# A nanobody against phosphoribosyl-ATP pyrophosphatase

A helical tryptophan presents its broad indole ring at one side of a site on phosphoribosyl-ATP pyrophosphatase, an enzyme of histidine biosynthesis. Beyond it lie an acidic loop, a lysine and a glycine-proline turn. This surface was the target for a series of nanobody mutants, each made from the best design so far, called the parent. All structures and binding outcomes described here were computed, and none was measured.

Target sequence: MGERTANVEPRPVGPVLEELAATIAGRWDADPEASYTVRLLKGPEDRVLKKVCEEAVEVALASKDGDHDHVRYEAADLVYHLMVCLERQGVSLEELAGELAARFK

Starting nanobody: QVQLVESGGGSAQPGGSLRLSCAVSGSGFTITLLGWFRQAPGKQRELVARIRVVNGKINYADSVKGRFTISRDNGWNTVYLQSNSLKPEDSAVYYCNVDAYDEATEKIYRYWGQGTQVTVSS

A model of the two together, with the target as the first chain:
Amino acid sequence: MGERTANVEPRPVGPVLEELAATIAGRWDADPEASYTVRLLKGPEDRVLKKVCEEAVEVALASKDGDHDHVRYEAADLVYHLMVCLERQGVSLEELAGELAARFK
Amino acid sequence: QVQLVESGGGSAQPGGSLRLSCAVSGSGFTITLLGWFRQAPGKQRELVARIRVVNGKINYADSVKGRFTISRDNGWNTVYLQSNSLKPEDSAVYYCNVDAYDEATEKIYRYWGQGTQVTVSS
């Protein structure tokens, strides 16, 4: 199991997610087959939908195991694939944030 | 395999209009991006307008916003560029561009038309 359990230094959430969203959106301009993200954006819809479901299950399994680093790893994969799904659907990170903020008390 | 045929180019006076068309044909593929690029002599090919098929989002180059409109038919067999308020700076060869997922190879390919000349007199 390669590098998924390596030490990871904490980073500010907002700037990292904004940078990731911009990076994903930029992949529309990339050459075909230039990266995994391009293949998800420009490939069949079910490819990204399947990954979202699979990574959600992996988060659940890692949580049942109580494996802190594995949960972090699988949660990052889930967030990434979810953000690719949102980009394909034209749902911005700002719209997502607005939806969540509307639920604050 | 995807084939692209542009038409509708020609000469125009400043302030005039042209409508470019691109017929898209072939089978065994799913189009994911449709658009128009242009290239003036001595310059790099640049984006003019593009549609993301999956969500319908359209991007325009700043230089054409408000003057050009990209559209397509319901079947995605033809993409159009309505070019209004033409300027001499719009003179270029206009290329239709498609990114398409080929179901047999499971890969995405980028296709270009042969180009259609647009000339706006100065």

Numbering runs sequentially along each chain and follows no antibody scheme. In the starting model, the binder's CDR1 laid T32 against target K42 and L33 against target W28. In CDR2, R50 and R52 formed salt bridges with target D29 and E87, while V54 and N55 met the helix end around target R88. In CDR3, D99 paired with target K42, Y101 covered the target's G43-P44 turn, and K107, I108 and R110 lay along the target loop spanning A30 to E33.

## 1. R52Q

The binder was modified through R52Q, and its predicted affinity rose. Glutamine kept the arginine's contact with target W28 but gave up the salt bridge to target E87. Binder L33 also lost touch with W28, and binder K107 with target E33. These losses do not explain the gain, although they suggest that the ion pair was dispensable, as exposed ones often are. This mutant became the parent.

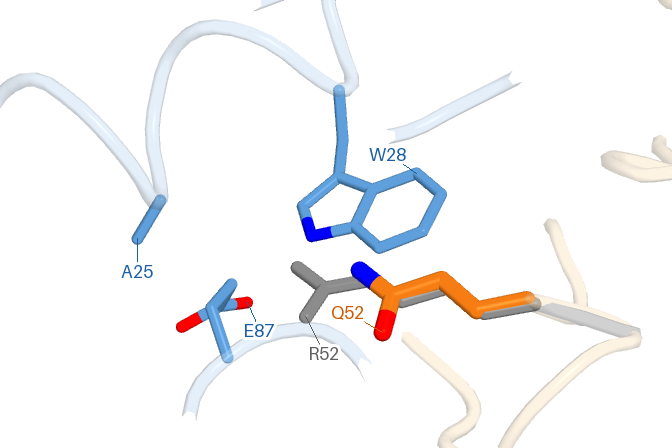
R52Q beside target A25, W28 and E87, with the old side chain in gray, the new one in orange and target residues in blue. In every panel, a dashed line is a polar contact in that particular model; the discussion ignores those that don't recur across predictions.

## 2. D99Y/I108L

The modelled grip of the D99Y/I108L mutant loosened sharply, and no reliable binding arrangement emerged. Binder D99 had paired with target K42, while binder I108 had nestled against target P32, R39, K42 and G43. Tyrosine removed a complementary charge and added bulk, and leucine moved a branch point in a closely surrounded side chain. Either could have been responsible, and neither was kept.

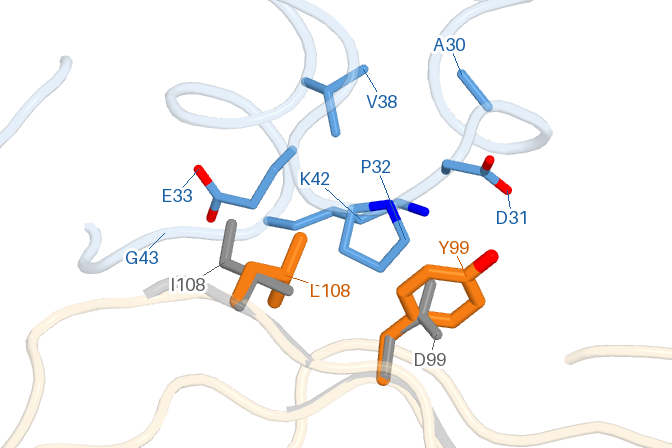
D99Y/I108L laid onto the parent's pose, near target A30 to E33, V38, K42 and G43.

## 3. T32F/R50F

The T32F/R50F swaps greatly lowered predicted affinity and left the binder's placement uncertain. The small binder T32 had rested against target K42, where a phenyl ring may have been too large. At binder position 50, phenylalanine could not replace the salt bridge to target D29. The two effects could not be separated, and the parent stood.

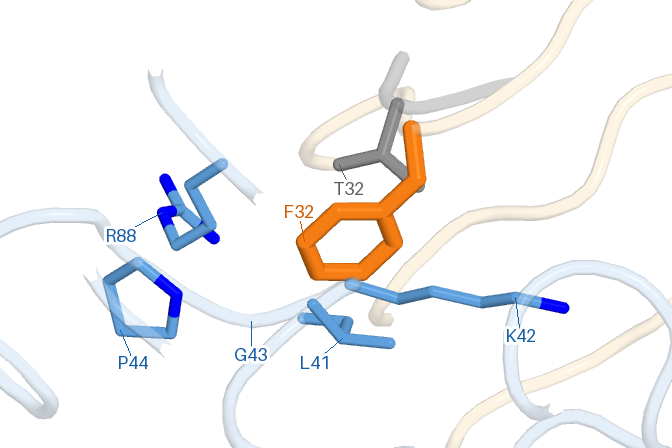
T32F laid onto the parent's pose, near target L41 to P44 and R88.

## 4. N55M/Y101F

Computed affinity after N55M/Y101F stood far below the parent's, with no dependable model of the complex. Binder N55 had hydrogen-bonded to the backbone of target E87 and R88, which a methionine side chain is poorly equipped to do. Phenylalanine retained the ring that had covered target G43 and P44, losing only a hydroxyl. Chemistry made N55M the likelier culprit, but both swaps were dropped.

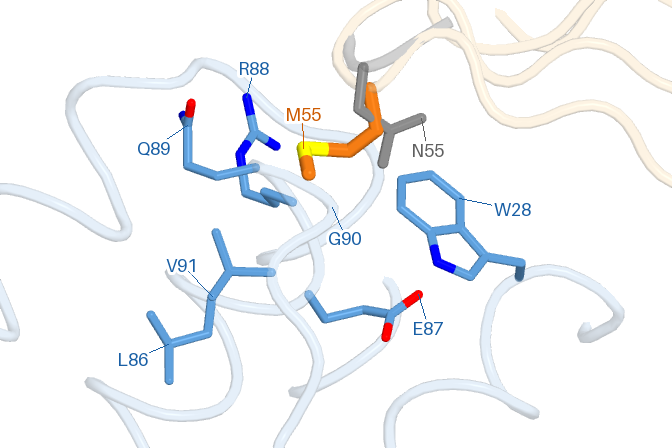
N55M laid onto the parent's pose, near target W28 and L86 to V91.

## 5. R50K/Y101I

The predicted consequence of R50K/Y101I was much weaker binding, without a trustworthy docked position. Lysine preserved the charge facing target D29, but it lacks arginine's reach and forked hydrogen-bonding group. Isoleucine replaced the flat ring over target G43 and P44 with a short, branched chain. Either change of shape might have mattered, and the parent was retained.

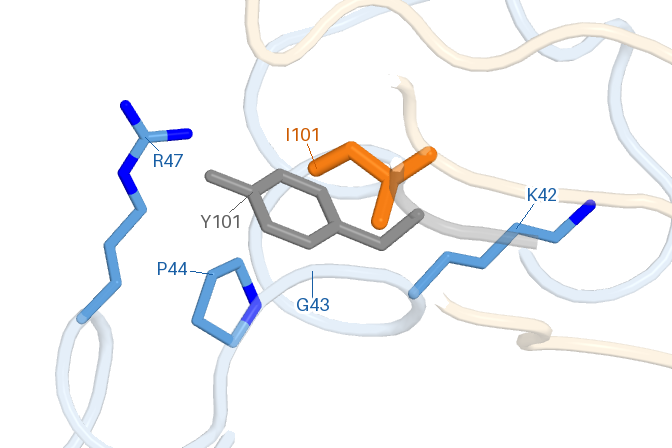
Y101I near target K42, G43, P44 and R47.

## 6. E106L/R110L

With E106L/R110L, the binder's predicted affinity fell. Binder position 106 only grazed target R47, before and after. The visible change was at position 110, where leucine still met target P32 but lost the salt bridge to target D31 and the hydrogen bond to the backbone of target A30. Removing a like charge near target K42 evidently did not compensate. R110L was the more plausible cause, though it was not isolated, and the pair was discarded.

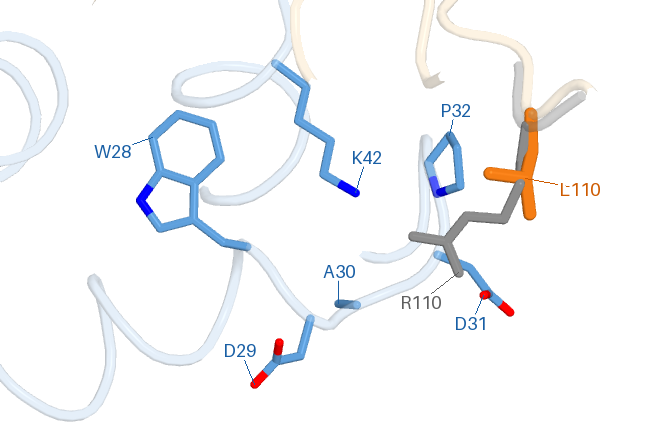
R110L near target W28 to P32 and K42.

## 7. Y101W

The computed grip of the Y101W mutant neither tightened nor loosened appreciably. Tryptophan covered target G43 and P44 as tyrosine had, and extended to target R47. Glycine and proline offer a surface well suited to an aromatic face, and this one accepted the larger ring. The added reach brought no clear benefit, so the parent kept its tyrosine.

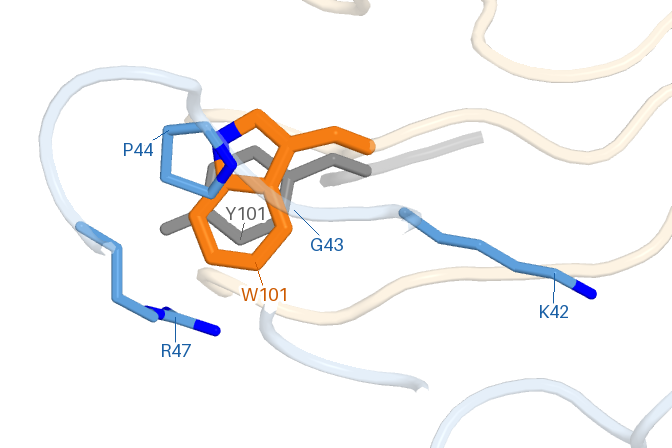
Y101W near target K42, G43, P44 and R47.

## 8. T32V/D99L

Together, T32V/D99L reduced expected affinity severely, and the complex could not be modelled with confidence. Both binder positions had touched target K42. Valine is close to threonine in shape but has no hydroxyl, and leucine lacks aspartate's charge. The lysine may thus have been left with greasy neighbours and no counterion. Neither swap went forward.

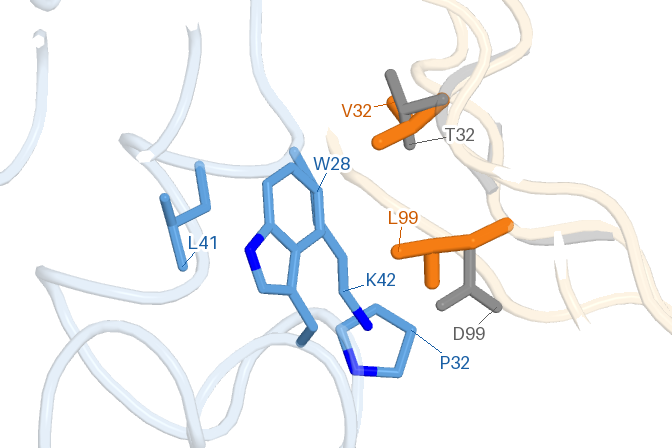
T32V/D99L laid onto the parent's pose, near target W28, P32, L41 and K42.

## 9. R110Y

Predicted affinity after R110Y lay far beneath that of the parent, and no convincing docking was found. Here the loss could be assigned to a single swap. Binder R110 had engaged target A30, D31 and P32, and a rigid, neutral ring was presumably a poor substitute for a flexible cation beside this acidic loop. Arginine stayed.

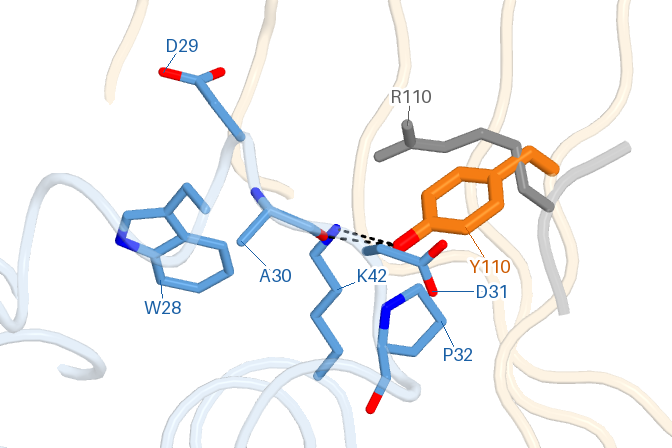
R110Y near target W28 to P32 and K42.

## 10. N55R

N55R resulted in greatly weakened predicted binding, with the binder's position unresolved. The compact amide of binder N55 had bonded to the backbone of target E87 and R88 and fitted against R88, Q89 and G90. Arginine can also donate hydrogen bonds, but it is much longer and would bring positive charge close to R88. Together with the methionine mutant, this suggested a need for a short polar group. The swap was rejected.

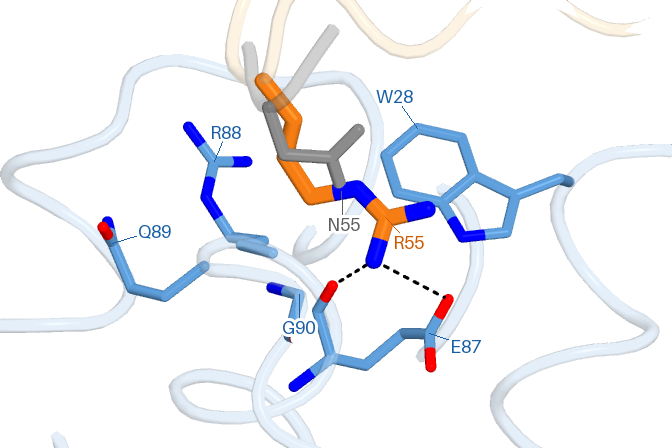
N55R near target W28 and E87 to G90.

## 11. A104E

When the binder was altered by A104E, its predicted affinity held steady. Neither alanine nor glutamate at this CDR3 position made lasting contact with the target, so the new charge probably faced solvent. The parent was unchanged.

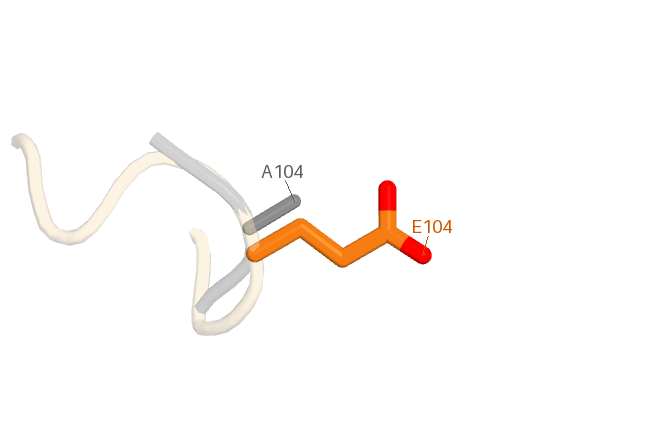
A104E, with no target residue close enough to be drawn.

## 12. T32A/Y101W

The modelled hold of the T32A/Y101W mutant tightened. Binder A32 still touched target K42, and binder W101 again added target R47 to its contacts with G43 and P44. Binder L33 regained target W28, while binder D99 lay less snugly against K42 but kept the salt bridge.

Because Y101W alone had made little difference, the gain pointed to T32A, by itself or in concert with the tryptophan. A smaller side chain may have let CDR1 settle more favorably. Both swaps entered the new parent.

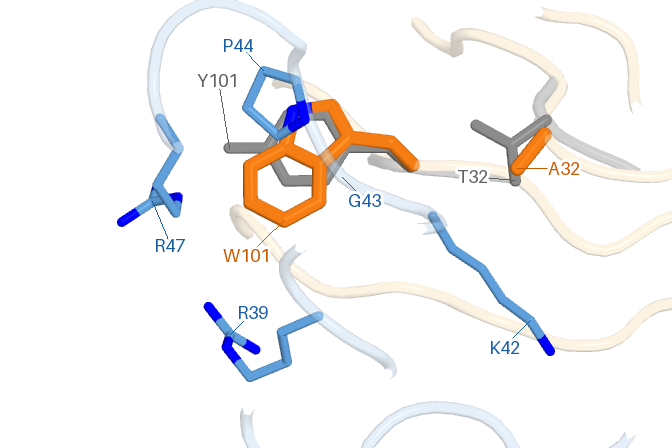
T32A/Y101W near target R39, K42, G43, P44 and R47.

## 13. Q52L

Q52L left computed affinity essentially unchanged. Leucine leaned on target W28 as glutamine had. Elsewhere, binder N59 gained a hydrogen bond to target D29 and the backbone of binder E106 gained one to target R39, while binder L33 lost W28 and binder N55 drew away from target R88 and Q89. A neutral, medium-sized side chain seemed sufficient at position 52, whether polar or not. Glutamine was kept.

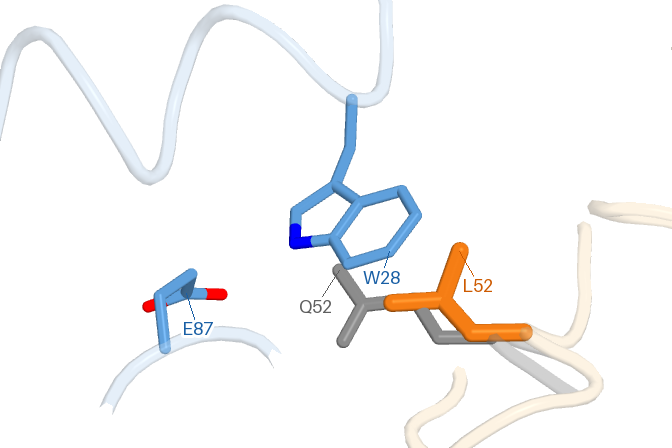
Q52L near target W28 and E87.

## 14. E106P

Expected affinity after E106P stood far below the parent's, and the modelled complex became unreliable. Binder E106 had only brushed target R39 and R47, so direct contacts hardly accounted for so large a loss. Proline restricts the backbone and removes its amide hydrogen, and it may have distorted the CDR3 loop that carries W101 and I108. It was not adopted.

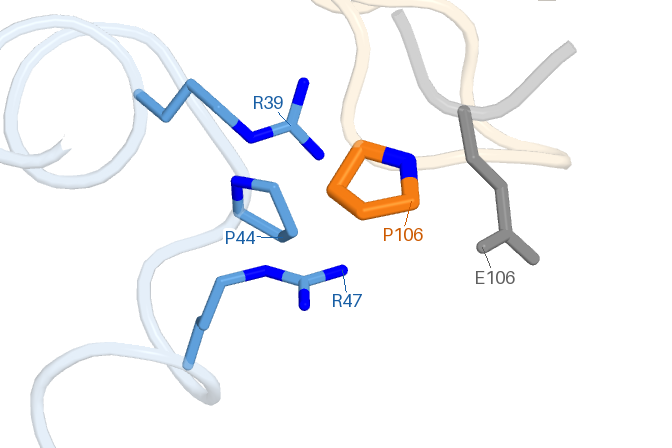
E106P laid onto the parent's pose, near target R39, P44 and R47.

## 15. V53A

The outcome of V53A was preserved binding, as predicted against the parent. Although its neighbours in CDR2 touched the target, binder position 53 had no persistent contact as either valine or alanine. Trimming it apparently left the loop serviceable but offered no advantage, and valine remained.

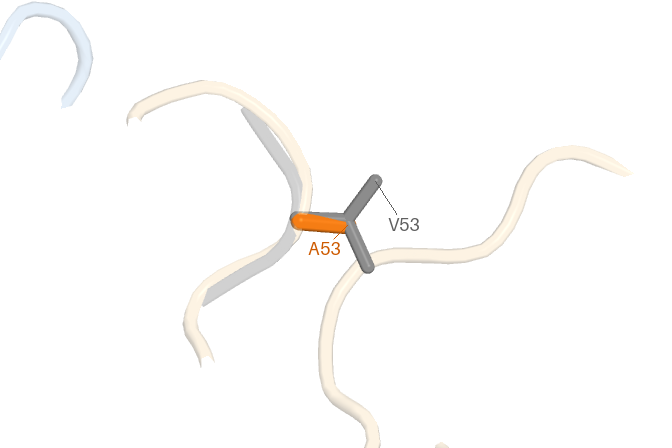
V53A, with no target residue near enough to be shown.

## 16. R110K

The binder received R110K, and its modelled affinity stayed about the same. Lysine kept the contact with target P32 but showed neither the salt bridge to target D31 nor the hydrogen bond to target A30. Leucine had lost the same bonds in a mutant that fared worse. Positive charge near the acidic loop may therefore have mattered more than any particular bond. The parent retained arginine.

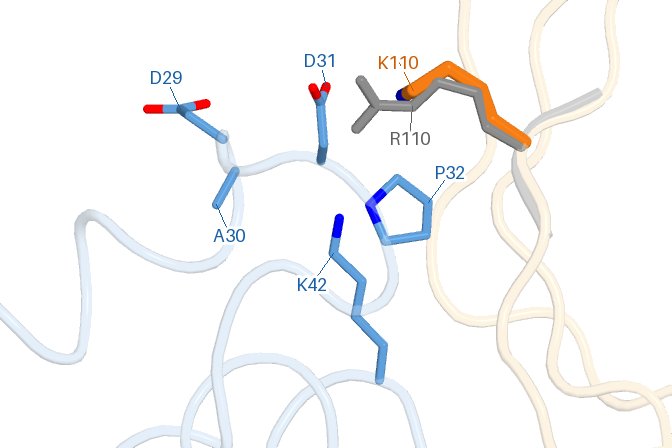
R110K near target D29 to P32 and K42.

## 17. V54P

The predicted grip of the V54P mutant grew firmer. In the parent, binder V54 touched only target R88, whereas proline reached target W28 as well. Neighbouring binder N55 lost its hydrogen bond to the R88 backbone but kept the one to target E87. Proline rings sit well against aromatic faces, and this one may also have stiffened CDR2 in a useful shape. The mutant became the parent.

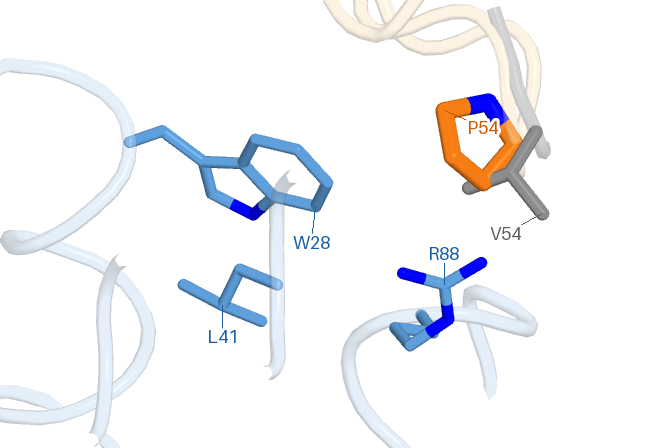
V54P near target W28, L41 and R88.

## 18. D99Q/R110Y

The D99Q/R110Y pair lowered predicted affinity. Binder Q99 offered target K42 a hydrogen bond in place of a salt bridge, and binder Y110 kept target P32 but lost A30 and D31.

Other contacts shifted too. The binder's N55 and E106 gained backbone hydrogen bonds to target R88 and R39 respectively, and its W101 reached R39, while its N55 left target G90 and its I108 left R39. The rearrangement apparently did not repay the loss of both ion pairs, and the parent stood.

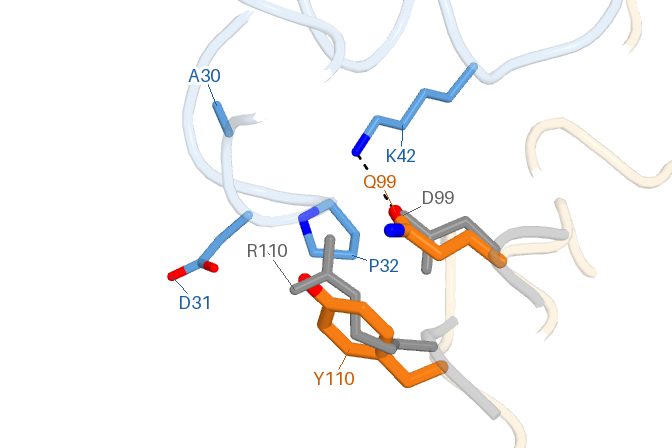
D99Q/R110Y near target A30, D31, P32 and K42.

## What the target asks of a binder

The best design was mutant 17, which carried T32A/R52Q/V54P/Y101W. Its predicted binding was far better than that of the starting nanobody, although its modelled interface was only moderately certain.

Final nanobody: QVQLVESGGGSAQPGGSLRLSCAVSGSGFTIALLGWFRQAPGKQRELVARIQVPNGKINYADSVKGRFTISRDNGWNTVYLQSNSLKPEDSAVYYCNVDAWDEATEKIYRYWGQGTQVTVSS

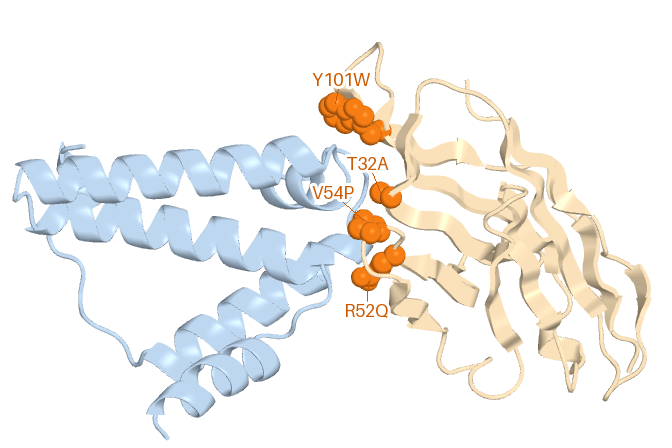
The final complex, with the target in pale blue, the binder in pale orange and the side chains that differ from the start as orange spheres.

The predictions favor neutral packing around target W28, supplied by binder L33, glutamine or leucine at 52, and proline at 54. Beside it they favor the short amide of binder N55, bonded to the backbone at the end of the target helix. Around target K42 they favor a small residue at binder position 32 and aspartate at 99, with I108 alongside and tyrosine or tryptophan at 101 over the target's G43-P44 turn.

Toward the target's acidic loop, they favor arginine at binder position 50 for D29 and arginine or lysine at 110 near D31. The case for R50, D99 and I108 is less direct, since each was changed only together with another residue. Binder positions 53 and 104 lay off the interface and tolerated the swaps tried.

The clearest things to avoid, on these predictions, are arginine at binder position 55, proline at 106 and tyrosine at 110. Paired swaps also caution against bulk at 32 and against removing the charge at 50 or 99.